Student: The target is a DUF2442 domain-containing protein from Gammaproteobacteria incertae sedis: MKLQSFQNTGFRFSLLFADGKNIMTDLQPLIGAHISEEDLASVRIDPDWGCLEFRDGAVDIEPATLYRYAANHRANHYDSQAA

The starting nanobody, numbered sequentially, is: QVQLVESGGGSVQAGGSLRLSCAASGNTLSIYNMGWFRQAPGKEREGVAALRTESGRTYYADSVKGRFTVSLDNAKNTVYLQMNSLKPEDTALYYCAASENDGVFNYEDEDDWDYWGQGTQVTVSA

Predicted complex (target, then binder):
């Protein structure tokens, strides 16, 4: 499932996928070991592949991996209370 | 568990072309990334080109964009590097690499790659 668009504040992302789903998630557990907060300034979607990429394409995430992660780690107003 | 065998290295004059091959054998169903590094004398090994085996997404170092093409033949478990418009600066030992990592991946970081070939020499004369 390709990524169509995103918005972010730090590691908190809103992700719109090609199936029309919009998923809010914290990406720090997924990418924080590879990506500093400064590196987030270069985050983009590769227009040919629909993948999320960083550092001018040197670091990326397969869209299917991102979709599975986001679907299992949804963030909303009440996520912290469910713990 | 995975062996990588490079071939196709050799000597050419500047402006020439070579095609490198890397055949993977063993437990290759777990390989999600394949690519090429190179090491020139007195320099550190550097990433050249790579691809994701499932999506086909490619990565190229800036120094080779437009001149080198990486491709994969899944039926043969073989990755290729087509090197065109070769320059003396491309002279190096070229290594094939593979990775089982299906998550976030840094194509330039040697530590993200699990398996390495022995290398094949490419020499480009002025």
């Amino acid at each position: 499932m390709k990524l169509q668009s995103f918005q972010n504040t730090g590691f908190r992302f809103s992700l719109l996928f090609a199936d029309g789903k919009n998923i809010m998630t914290d990406l720090q557990p997924l990418i924080g070991a590879h990506i500093s907060e400064e590196d987030l300034a270069s985050v983009r979607i590769d227009p040919d592949w629909g993948c999320l990429e960083f550092r001018d394409g040197a670091v990326d995430i397969e869209p299917a991996t991102l979709y599975r992660y986001a679907a299992n780690h949804r963030a909303n107003h009440y996520d912290s209370q469910a713990a | 568990q995975v062996q990588l065998v490079e071939s196709g290295g050799g000597s050419v004059q500047a402006g020439g072309s070579l095609r490198l091959s890397c055949a993977a054998s063993g437990n290759t169903l777990s390989i999600y990334n394949m690519g090429w590094f190179r090491q020139a004398p007195g320099k550190e090994r550097e990433g050249v080109a790579a691809l994701r085996t499932e999506s086909g997404r490619t990565y190229y170092a800036d120094s080779v964009k437009g001149r080198f093409t990486v491709s994969l033949d899944n039926a043969k478990n073989t990755v290729y590097l087509q090197m065109n418009s070769l320059k003396p600066e491309d002279t190096a030992l070229y290594y094939c690499a593979a990775s089982e990592n299906d998550g976030v991946f840094n194509y330039e970081d040697e530590d993200d790659w699990d398996y390495w070939g022995q290398g094949t020499q490419v020499t480009v004369s002025a």

Tutor: All structures and binding changes here come from a model's predictions, not from measurements.

Student: What happens with arginine in place of the binder's Glu54 and proline in place of Asp102?

Tutor: The pair is predicted to boost binding and carries forward. Glu54, in CDR2, sits near the target's Glu62, so replacing it plausibly relieves repulsion, though arginine makes no lasting contact. In CDR3, proline keeps the backbone hydrogen bond to the target's Thr65. The binder's Arg52 and Glu108 gain salt bridges to the target's Glu62 and Arg55, respectively. Neither edit can be credited alone.

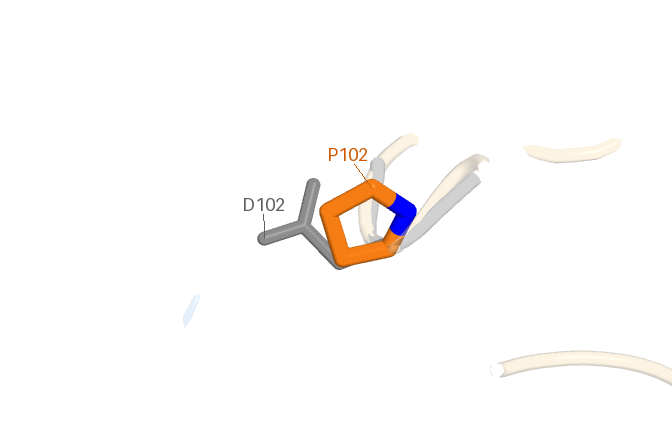
Proline in place of Asp102, with no target residue near enough to draw; close-ups show old side chains in gray, new ones in orange and target residues in blue. Here and below, any dashes link polar atoms that lie close in one sampled model; a bond that most other predictions lack is treated as absent in the text.

Student: And tryptophan in place of Tyr59, in CDR2?

Tutor: That is predicted to be neutral, so tyrosine stays. Both rings rest against the target's Gly57 and Ala58, and the extra bulk finds no new partner.

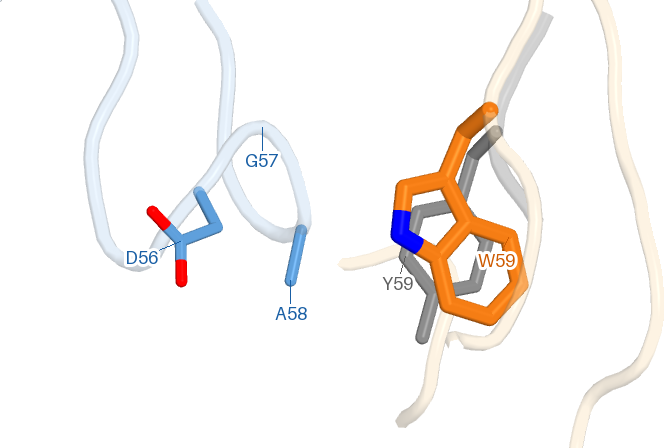
Tryptophan in place of Tyr59, with target Asp56, Gly57 and Ala58.

Student: What about tryptophan in place of Arg57, arginine in place of Gly103, tyrosine in place of Phe105 and phenylalanine in place of Tyr107?

Tutor: This variant is far less likely to bind, by the model, which cannot place it reliably. In the best design so far, Arg57 of CDR2 forms salt bridges with the target's Asp46, Glu53 and Asp60, and Tyr107 of CDR3 hydrogen-bonds to Asp60. Tryptophan lacks the charge and phenylalanine the hydroxyl, though the other edits may also matter.

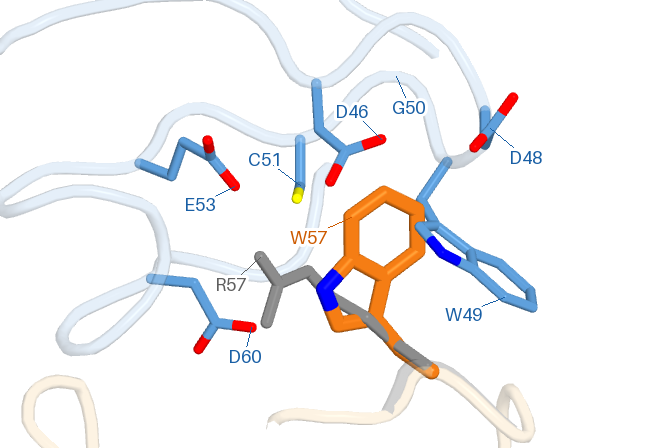
Tryptophan in place of Arg57, overlaid on the earlier pose, with target Asp46, Trp49, Glu53 and Asp60.

Student: Suppose we put phenylalanine in place of Arg52, isoleucine in place of Arg57, arginine in place of Phe105 and glutamine in place of Glu108?

Tutor: The set is predicted to be severely damaging, with no dependable binding geometry. It removes CDR2's salt bridges to the target's acidic patch, including those from Arg52 to Asp60 and Glu62, and Glu108's bridge to the target's Arg55. Hydrophobic side chains probably suit that patch poorly.

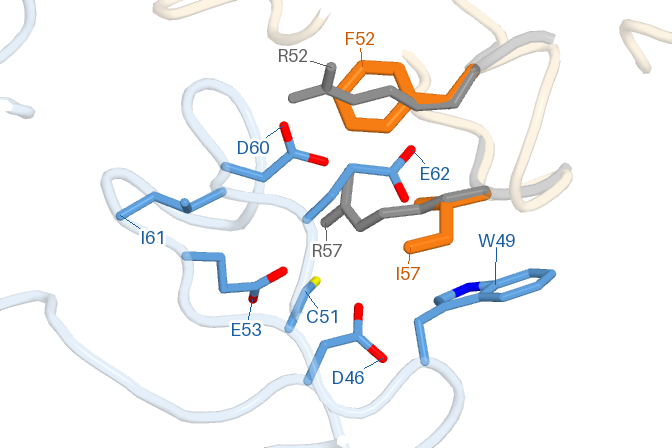
Isoleucine in place of Arg57 and phenylalanine in place of Arg52, overlaid on the earlier pose, with target Asp46, Glu53, Asp60 and Glu62.

Student: How does glycine in place of both Asn106 and Asp111 fare?

Tutor: It is predicted to diminish binding sharply, and is dropped. In CDR3, Asn106 lies against the target's Val59, which glycine only grazes. Position 111 has no lasting contact either way, so lost packing or a looser loop at 106 is the likelier cause.

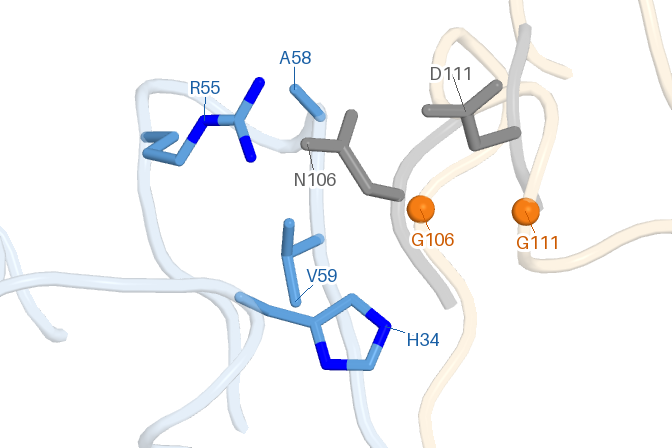
Glycine in place of Asn106 and Asp111, with target His34, Arg55, Ala58 and Val59.

Student: What of asparagine in place of Arg57, with arginine in place of Gly103?

Tutor: The model finds this much less likely to bind and settles on no trustworthy pose. Short, neutral asparagine cannot reproduce Arg57's salt bridges. Arginine may also crowd the spot where Gly103 skims the target's Asp60 and Thr65.

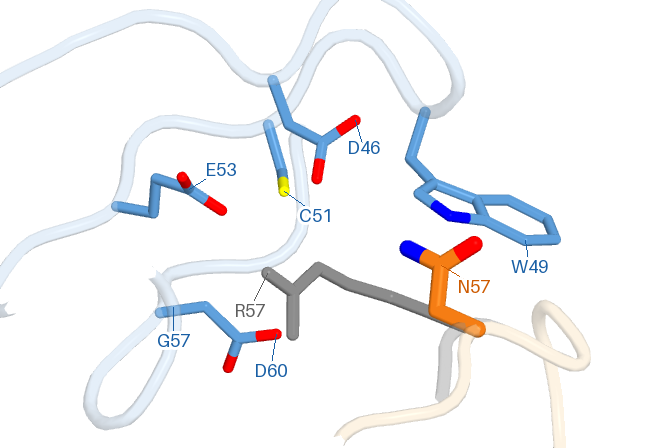
Asparagine in place of Arg57, overlaid on the earlier pose, with target Asp46, Trp49, Glu53 and Asp60.

Student: And arginine in place of Ser55, in CDR2?

Tutor: This edit is predicted to be advantageous and joins the best design so far. Serine's hydrogen bond to the target's Glu62 gives way to arginine lying against the target's Trp49, an aromatic partner well suited to a cation. The binder's Arg52 also moves from Glu62 to Trp49, while Gly103 gains a backbone hydrogen bond with Glu62.

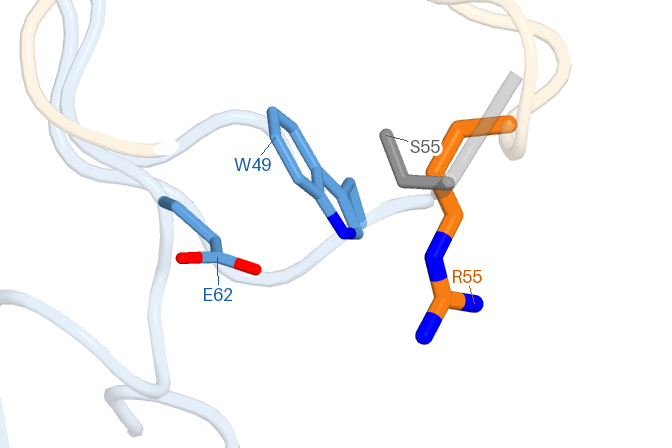
Arginine in place of Ser55, with target Trp49 and Glu62.

Student: What does proline in place of Val104 do?

Tutor: It is predicted to be strongly deleterious, so valine stays. This CDR3 residue nestles among the target's Leu30, Ile31, His34 and Ile61. Proline loses His34, and Gly103's backbone bond to the target's Glu62 goes too, suggesting that the rigid ring distorts the loop.

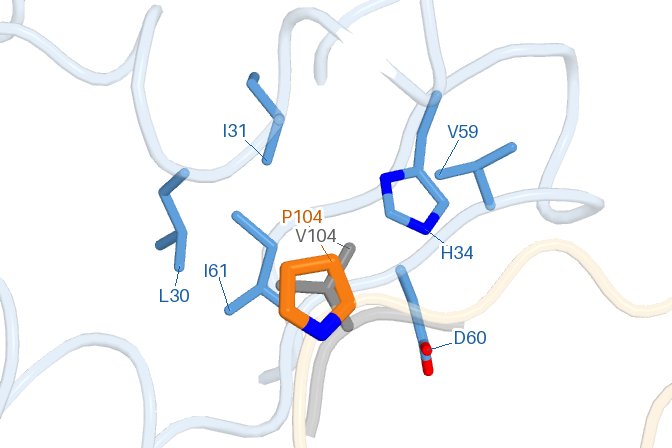
Proline in place of Val104, with target Leu30, Ile31, His34 and Ile61.

Student: How about leucine in place of Phe105 and serine in place of Asn106?

Tutor: Together they are predicted to diminish binding greatly. Leucine preserves the backbone hydrogen bond to the target's Asp60, but serine only brushes the target's Val59. As with glycine, shortening residue 106 looks like the problem, although it is not isolated here.

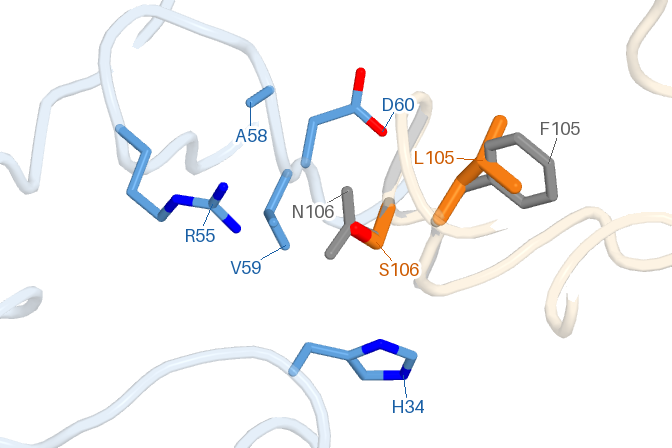
Serine in place of Asn106 and leucine in place of Phe105, with target His34, Val59 and Asp60.

Student: What follows from glutamine in place of Arg52, tryptophan in place of Tyr59, leucine in place of Phe105 and glycine in place of Tyr107?

Tutor: Heavy damage is predicted, and the variant has no convincing placement. Glutamine cannot form Arg52's salt bridge to the target's Asp60, and glycine removes the ring lying against the target's Ala58 and Asp60. Either loss could contribute.

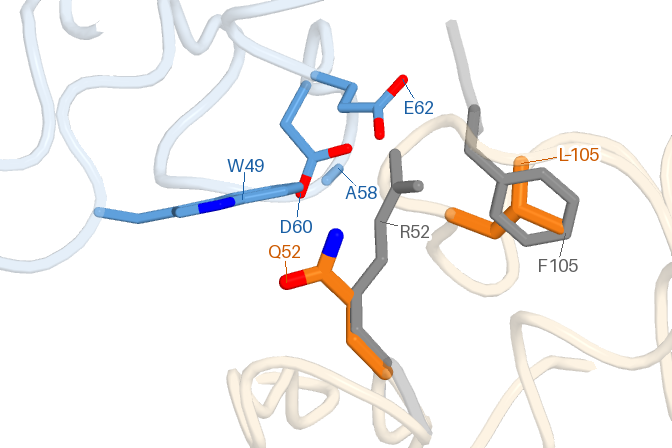
Glutamine in place of Arg52 and leucine in place of Phe105, overlaid on the earlier pose, with target Trp49, Ala58, Asp60 and Glu62.

Student: And tryptophan in place of Tyr107?

Tutor: By the model, that is less likely to bind, so it is set aside. Tryptophan keeps the backbone bond and packing with the target's Ala58 but loses tyrosine's hydrogen bond and packing with Asp60. The binder's Tyr59 takes up those Asp60 contacts, apparently without fully compensating.

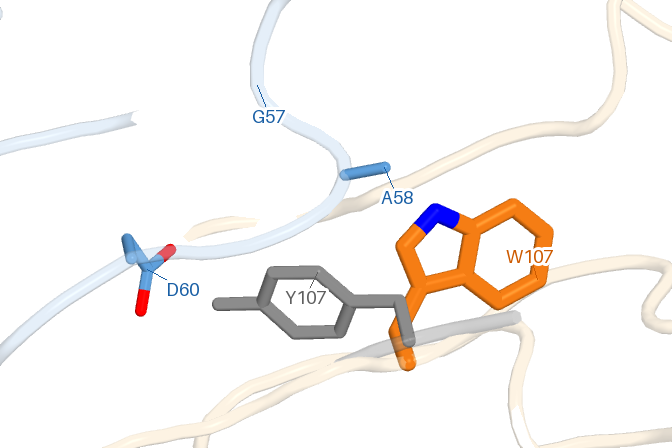
Tryptophan in place of Tyr107, with target Gly57, Ala58 and Asp60.

Student: What about leucine in place of Phe105, tryptophan in place of Tyr107, glycine in place of Asp111 and valine in place of Asp112?

Tutor: The combination is predicted to be beneficial and becomes the best design so far. Leucine keeps the backbone bond to the target's Asp60, and tryptophan behaves as in the previous round, with the binder's Tyr59 again bonding to Asp60. Gly111 has no lasting contact, and residue 112 still only grazes the target's His34. The contacts do not explain the gain, though shedding negative charge may help against an acidic target.

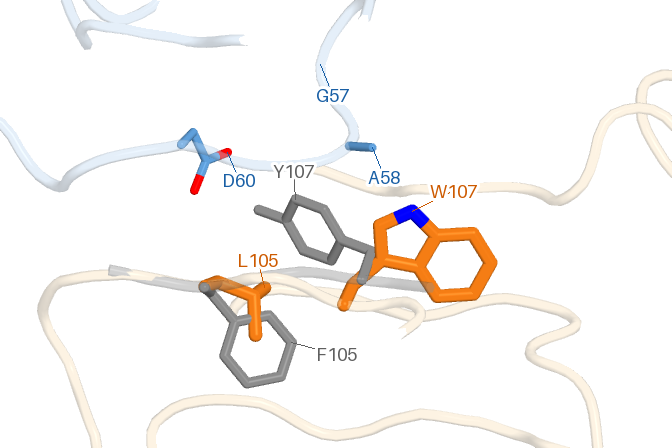
Tryptophan in place of Tyr107 and leucine in place of Phe105, with target Gly57, Ala58 and Asp60.

Student: How do leucine in place of the binder's Arg55 and arginine in place of Tyr59 compare?

Tutor: They are predicted to be highly damaging. Leucine still touches the target's Trp49 but loses the hydrogen bond to its Asp48 backbone, and Gly103's bond to the target's Glu62 disappears. Arg59 gains a salt bridge to the target's Asp60, so adding one is no guarantee of improvement.

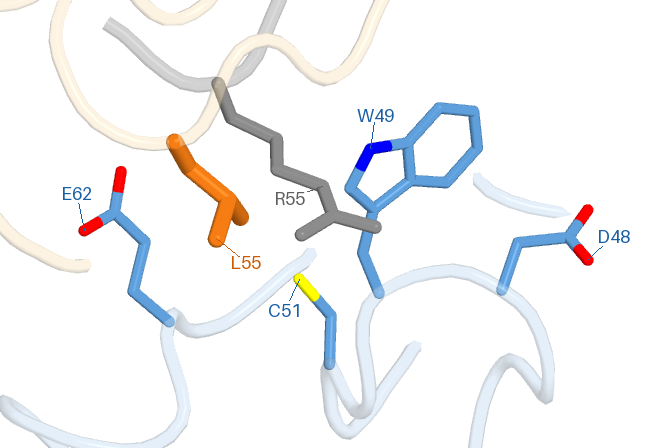
Leucine in place of Arg55, with target Asp48, Trp49 and Glu62.

Student: And threonine in place of Asn106?

Tutor: That edit alone makes the design far less likely to bind, by the model. Both residues touch the target's His34 and Val59, so local contacts do not explain it, although CDR2's contacts shift. Since variants with glycine and serine also fare badly, asparagine may support the loop's shape.

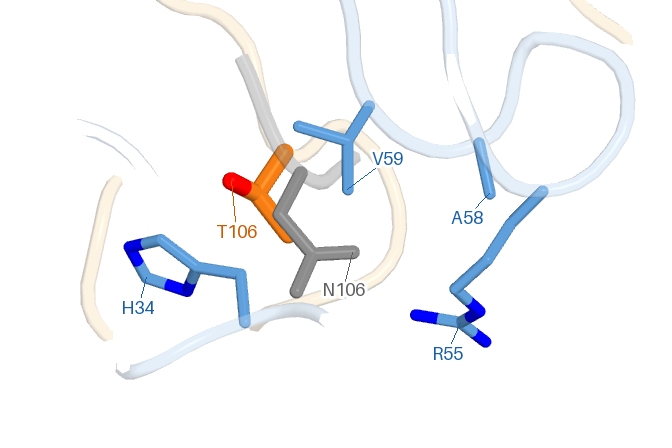
Threonine in place of Asn106, with target His34, Arg55, Ala58 and Val59.

Student: What happens with glutamate in place of Tyr59 and isoleucine in place of Leu105?

Tutor: The pair is predicted to be very deleterious, and its position on the target is uncertain. Glutamate would put a negative charge where tyrosine bonds to the target's Asp60. Isoleucine, branched near the backbone, may also disturb residue 105's bond to Asp60.

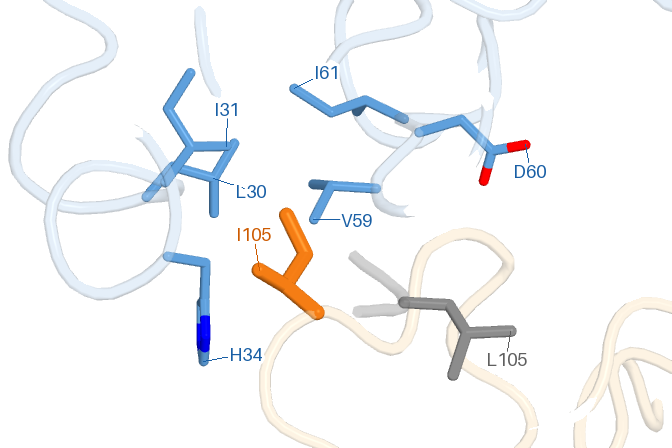
Isoleucine in place of Leu105, with target Val59, Asp60 and Ile61.

Student: And leucine in place of Pro102, alanine in place of Gly103, isoleucine in place of Leu105 and leucine in place of Asp109?

Tutor: These are predicted to diminish binding steeply. Alanine touches the target's Leu30 but loses the backbone bond to Glu62, and isoleucine loses the one to Asp60. Positions 102 and 109 make little or no contact either way, so disrupted backbone pairing is a plausible cause.

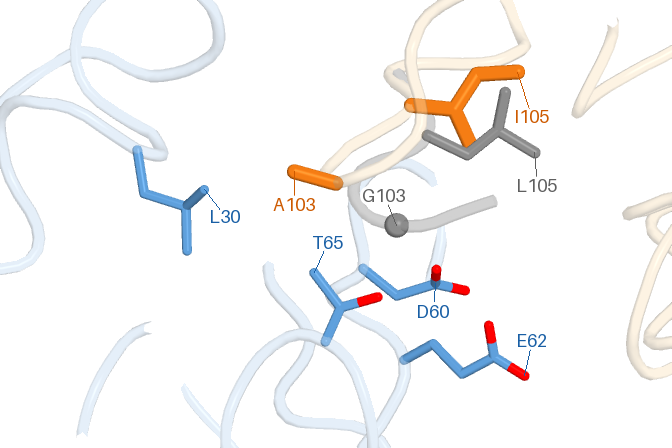
Alanine in place of Gly103 and isoleucine in place of Leu105, with target Leu30, Asp60, Glu62 and Thr65.

Student: Which design is best overall?

Tutor: The one from round twelve, carrying Arg54, Arg55, Pro102, Leu105, Trp107, Gly111 and Val112. It has a confidently modelled interface and is far more likely to bind than the start, by the model: QVQLVESGGGSVQAGGSLRLSCAASGNTLSIYNMGWFRQAPGKEREGVAALRTRRGRTYYADSVKGRFTVSLDNAKNTVYLQMNSLKPEDTALYYCAASENPGVLNWEDEGVWDYWGQGTQVTVSA

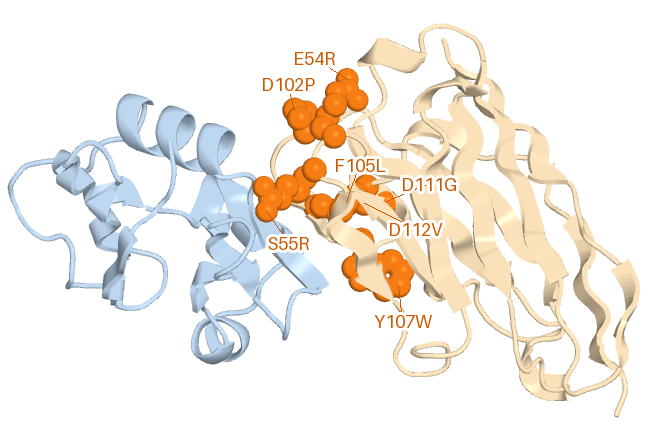
The final complex, with the target pale blue, the binder pale orange and side chains that differ from the start as orange spheres.

Student: What does this target want from a binder?

Tutor: The predictions favor a positively charged CDR2: Arg57 against the target's Asp46, Glu53 and Asp60, Arg52 against Asp60 and Trp49, and Arg55 against Trp49 and the Asp48 backbone. An aromatic residue suits binder position 59, with tyrosine able to bond to Asp60.

In CDR3, they favor backbone pairing from Gly103, Leu105 and Trp107 to the target's Glu62, Asp60 and Ala58, with Val104 in the hydrophobic patch and asparagine at 106. Tryptophan at 107 is favored only alongside its companion edits.

The clearest things to avoid are proline at 104 and threonine at 106. Combined edits also caution against removing those arginines, placing acid near the target's acidic patch, enlarging Gly103, putting isoleucine at 105 or shrinking Asn106.